Interviewer: What surface does this minibinder cover?

Designer: A patch made mostly of loops and short helical stretches on a lipoprotein from a Saprospiraceae bacterium. Every structure and outcome here reflects a computed view of the interface, with nothing measured in a laboratory.

Interviewer: The target's sequence is: MKLHNLFILVILITGCSKNVQQTDWKIGEGMEFYLTELPVSHSYSVDYSKLDLDLIPLEDTPVIRYNDIKKYFKKDHTLELNITNDKILFGQTGINGKMFVVTLDKNPVYCGFYWPVYSSAICNYVFLQFPLLTDGMQTSDKINLILANTGVPDPRAHSGLMDRLKADDKLIE

The starting binder, 69 residues long, is: NLEKKKKELNMLMKTHDELQDQLFKYLGKAKDNDDDDDDIKATIFILLINLHKISPQMEKLDREIRQQQ

Here is the predicted structure of the unmutated complex.
Amino acid sequence: MKLHNLFILVILITGCSKNVQQTDWKIGEGMEFYLTELPVSHSYSVDYSKLDLDLIPLEDTPVIRYNDIKKYFKKDHTLELNITNDKILFGQTGINGKMFVVTLDKNPVYCGFYWPVYSSAICNYVFLQFPLLTDGMQTSDKINLILANTGVPDPRAHSGLMDRLKADDKLIE
Amino acid sequence: NLEKKKKELNMLMKTHDELQDQLFKYLGKAKDNDDDDDDIKATIFILLINLHKISPQMEKLDREIRQQQ
């Protein structure tokens, strides 16, 4: 093959590939939400910021994949999803919720609790509620990560997560 | 029969809560220790095994009680 024909081919390849960077992320890539393999309920005696999360077995597949996350709003820690919240399979839980773990590339970053809206108990850390509060039968493409006041640094502001969301054009400042 | 199931569920719930509290205690110890403390990790694995055995039993009993009410 002649050298100038190879040069023309290289120029065309580099000029055409820019929009291919919008990828279909695989399980294990980016920000994901995993249930623990054994359901774990919230306890007031625990400082969840000080757990070794690497020792907690996680389910093999996340309940929220990185592909499911369209936008992340940094100001209020709301996720806008490509799916409605009725598609997210947290499963049943009692009044003290069920632990989930937020990961970055399968590395645990922080934990939180899926919390039933009918619970009179108070979560003292990060939690999610799916709404009976969004007008009954309505579904939503938004979920909010809520931090109760614990006096600990906000785990949702983790710089690695924020930087990754920004790099992948998912972060809204 | 129903009252016996409720009593058994309450006993399992108490055991589960105690195991879970110990699990969180040892998960905190694992993070705080600079030492490679195999005893802490072994205790965590034992606690996870015991919780894995108890949790399905509790779920089964809870369903049976709700169905009999």

What does Q20->G do in the binder's first helix?

Designer: It scores below the start, which remains the baseline, our best design so far. Neither version is placed reliably on the target, so contacts cannot explain this, though glycine generally destabilizes helices.

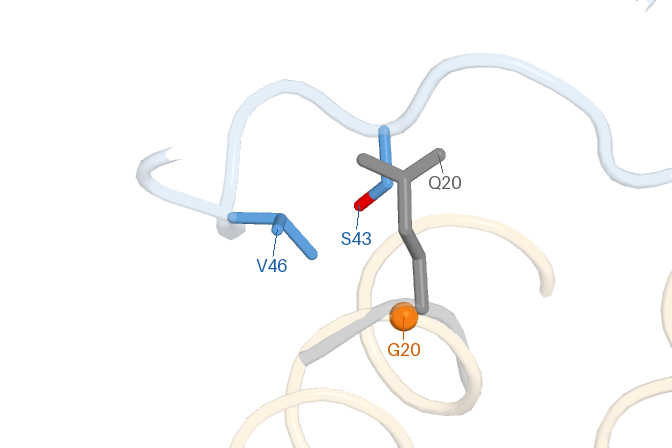
Q20->G near target S43 and V46, with the old binder laid onto the new pose, the old side chain in gray, the new residue in orange and target residues in blue. Here and below, any dashes link polar atoms that lie close in one sampled model; the description keeps to bonds found in a majority of the models.

Interviewer: And P56->D, in the second helix?

Designer: It comes out far ahead in the prediction and becomes the baseline. The binder now has a credible placement, yet D56 makes no lasting target contact. Proline disrupts helical hydrogen bonding, so removing it probably helps the fold.

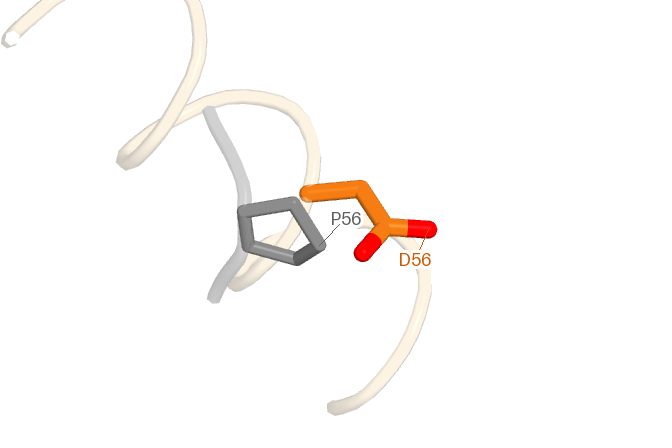
P56->D, with no target residue close enough to draw.

Interviewer: What about F24->M, in the first helix?

Designer: The predicted effect is strongly negative. F24 nestles against target V40, V46, Y48, L51 and M99, whereas with methionine the placement becomes uncertain. A flexible chain may fill this hydrophobic patch less well than a broad ring.

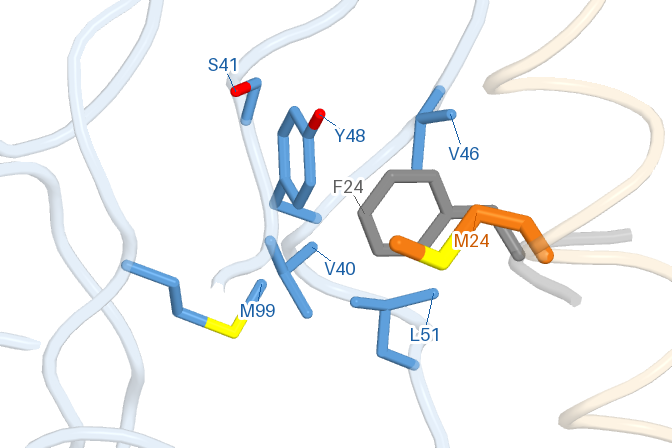
F24->M with target V40, S41, V46, Y48, L51 and M99.

Interviewer: How does I44->L fare in the second helix?

Designer: It scores far below the baseline. I44 only grazes target L55, yet leucine leaves the binder without a reliable position. So faint a contact does not explain the drop.

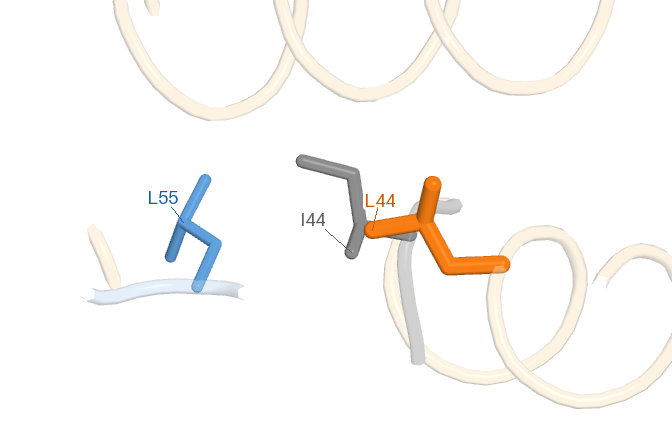
I44->L beside target L55.

Interviewer: The next step is D35->S, in the binder's loop.

Designer: The prediction is about level, so D35 stays. Aspartate has no persistent partner here, and serine merely brushes target D52.

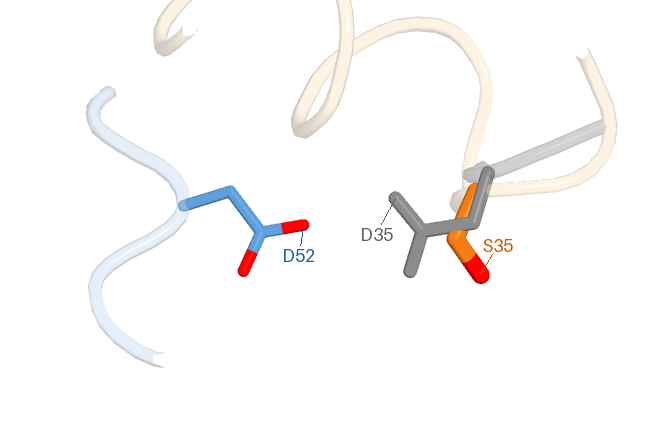
D35->S beside target D52.

Interviewer: And N10->R, in the first helix?

Designer: Essentially unchanged, and the mutation is not kept. Neither side chain engages the target steadily, so the added charge apparently finds no use.

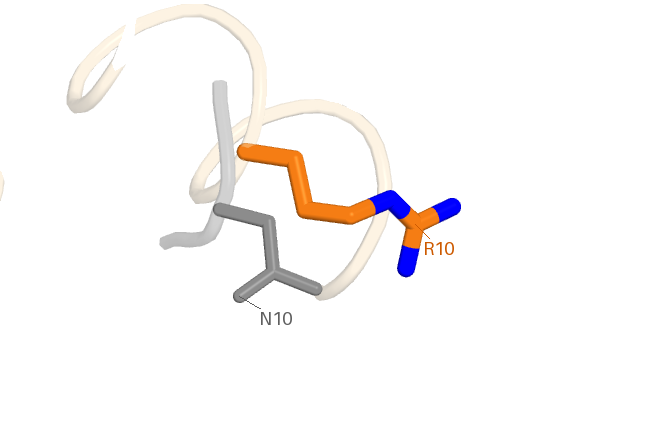
N10->R, with no target residue near enough to show.

Interviewer: What happens with K31->I, late in that helix?

Designer: It is predicted to diminish binding sharply. K31 lies along target K50, L51 and D52, and with isoleucine no dependable arrangement emerges. Lysine's long chain and positive tip may suit a surface mixing hydrocarbon with an acidic group.

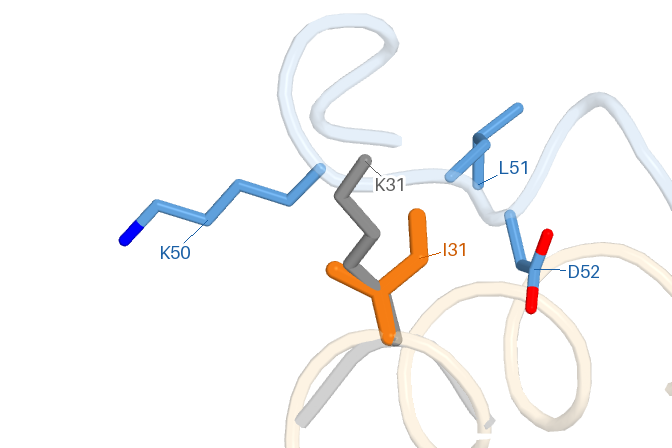
K31->I with target K50, L51 and D52, the variant laid onto the earlier design's pose.

Interviewer: What about D21->E, also in the first helix?

Designer: It roughly ties, so D21 remains. Aspartate hydrogen-bonds to target S43, and the longer glutamate reaches S45 as well. An extra bond may gain little when water can satisfy the same groups.

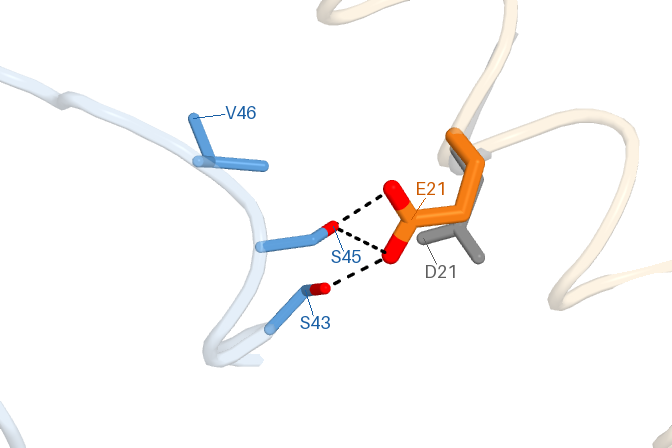
D21->E with target S43, S45 and V46.

Interviewer: How does F24->V compare?

Designer: It comes out far behind in the prediction. The ring's packing against target V40, V46, Y48, L51 and M99 gives way to an uncertain placement. Together with methionine, valine suggests that hydrophobicity alone is insufficient, and that size and shape matter.

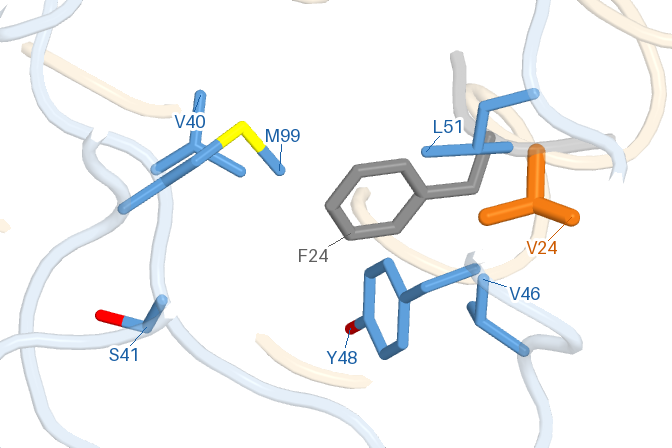
F24->V with target V40, S41, V46, Y48, L51 and M99.

Interviewer: And H16->Y, in the first helix?

Designer: That is predicted to boost binding, and it joins D56 in the baseline. Histidine hardly reaches target P39, while tyrosine hydrogen-bonds to its backbone. The longer, hydroxyl-tipped side chain seems to bridge the gap.

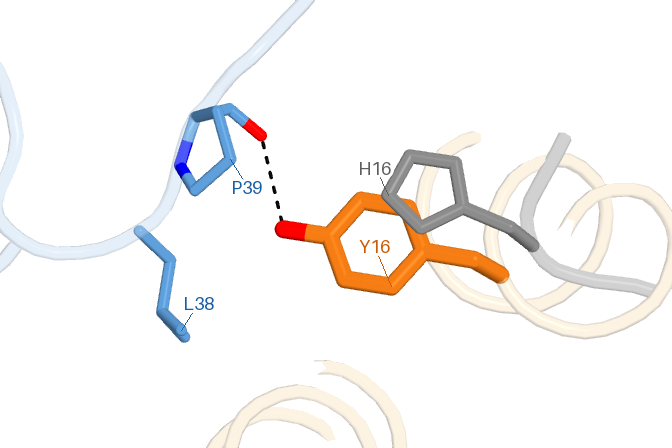
H16->Y with target L38 and P39.

Interviewer: What does G28->I do, further along that helix?

Designer: It scores above the baseline and is carried forward too. Glycine only skims target K50 and L51, whereas isoleucine rests against both, plausibly filling a space while steadying the helix. Binder K31 also gains a hydrogen bond to the backbone of target S49, though binder L27 loses its packing on target L51.

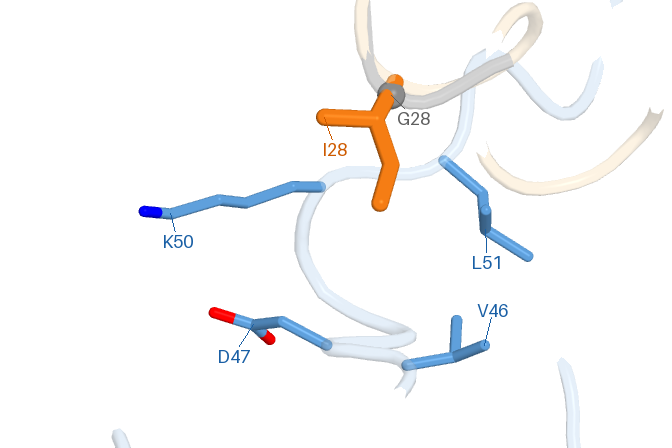
G28->I with target V46, D47, K50 and L51.

Interviewer: The next step is Y16->V.

Designer: Its predicted effect is negative, so tyrosine stays. Valine loses the bond to the backbone of target P39 and finds no stable contact, consistent with a need for reach and a polar tip. Binder Q20 gains packing on target S41, and binder D21 a hydrogen bond to target S43, but these apparently do not compensate.

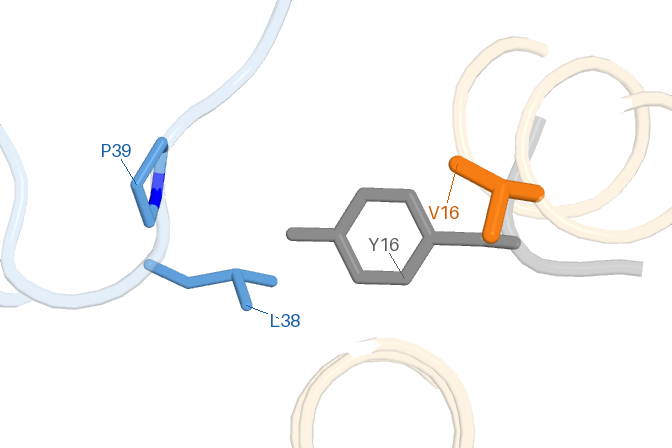
Y16->V with target L38 and P39.

Interviewer: What about the binder's own L51->I, in the second helix?

Designer: It scores far below the baseline. Both side chains sit against target L38, so the contacts leave this unexplained. Isoleucine branches closer to the backbone, which might fit this helical site poorly.

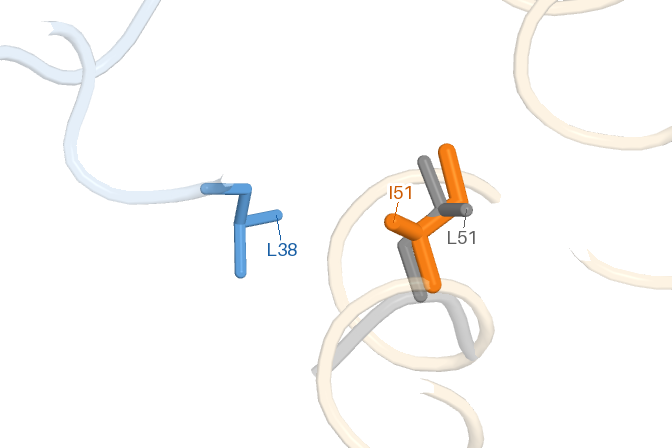
Binder L51->I beside target L38.

Interviewer: And its neighbour, H52->I?

Designer: That comes out behind in the prediction. Isoleucine keeps histidine's contact with target L38, and binder D35 no longer sits near the like-charged target D54. Neither observation accounts for the decline, although the flat, polar ring may simply fit better.

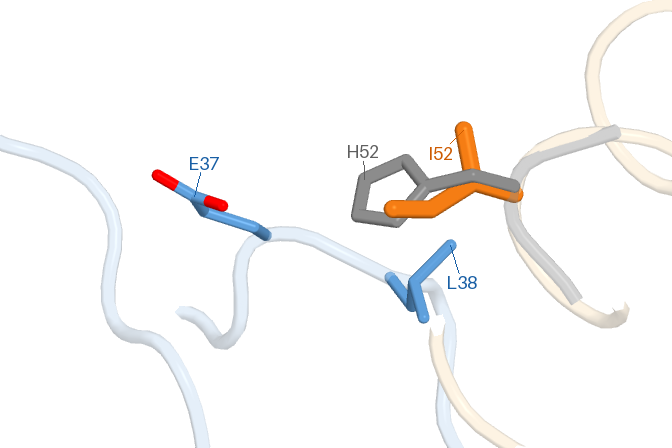
H52->I with target E37 and L38.

Interviewer: How does Q20->N fare, back in the first helix?

Designer: It is predicted to diminish binding, so Q20 stays. Glutamine leans on target V40 and hydrogen-bonds to the backbone of S41. Asparagine loses that bond and scarcely meets V40. It carries the same amide on a chain one carbon shorter, which points to reach as the issue.

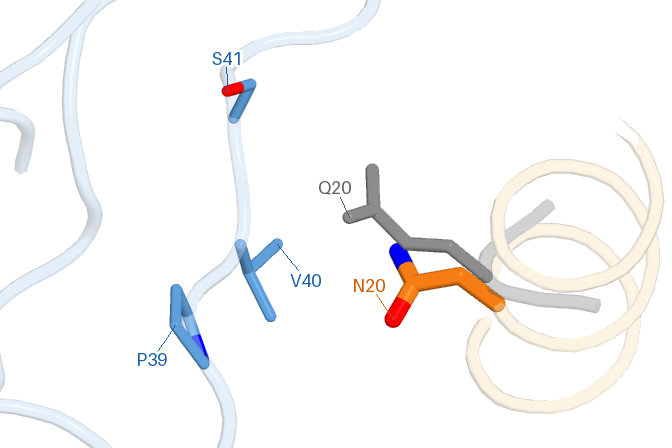
Q20->N with target P39, V40 and S41.

Interviewer: What happens with K31->P?

Designer: The predicted effect is large and negative. Proline loses lysine's bond to the backbone of target S49 and its packing along K50, L51 and D52, and the binder shifts. Binder F24, I44 and L48 gain contacts with target S43, L55 and L38, respectively. Meanwhile, binder Y16 loses its bond to target P39, and binder Q20 and A30 stop packing against target V40 and D52. Proline may distort the helix, but the isoleucine result suggests that losing lysine is itself costly.

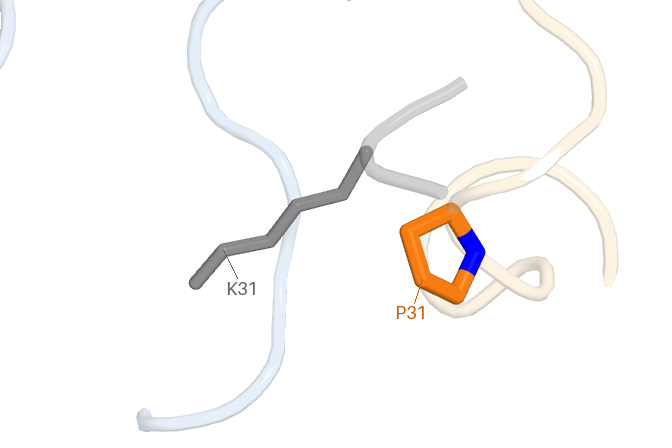
K31->P, with the old binder laid onto the new pose and no target residue close enough to draw.

Interviewer: Which design is best overall?

Designer: The one carrying H16->Y/G28->I/P56->D, which scores far above the start and has a confidently predicted interface. Its sequence is: NLEKKKKELNMLMKTYDELQDQLFKYLIKAKDNDDDDDDIKATIFILLINLHKISDQMEKLDREIRQQQ

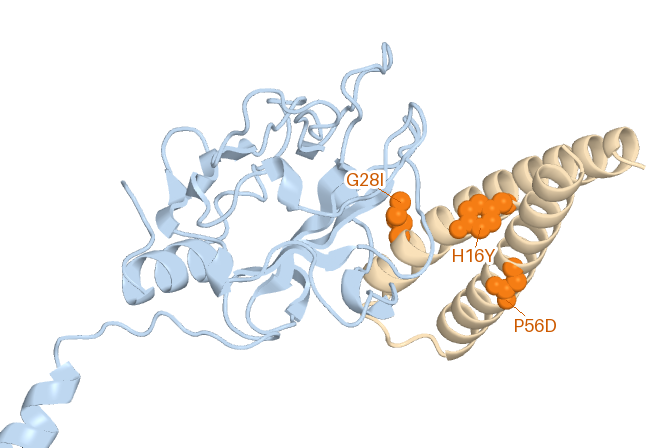
The whole final complex, with the target in pale blue, the binder in pale orange and the side chains that differ from the start as orange spheres.

Interviewer: So what does this target want from a binder?

Designer: The predictions favor a first helix centred on an aromatic F24, set against target V40, V46, Y48, L51 and M99. Around it, they favor long side chains with polar tips that reach the target's backbone: Y16 to P39, Q20 to S41 and K31 to S49. A hydrophobic I28 covers target K50 and L51. Binder L27 meets target L55 and I56 and shares a backbone hydrogen bond with target D52. On the binder's second helix, L51 and H52 rest against target L38, with L48 on target P57 and K41 on target L55.

The predictions disfavor proline at binder positions 31 and 56, shorter side chains at 16 and 20, and methionine or valine at 24. Isoleucine suits position 28 but not 31, 51 or 52, and even the modest swap to leucine at 44 is costly. The mutations tried at 10, 21 and 35 make little predicted difference.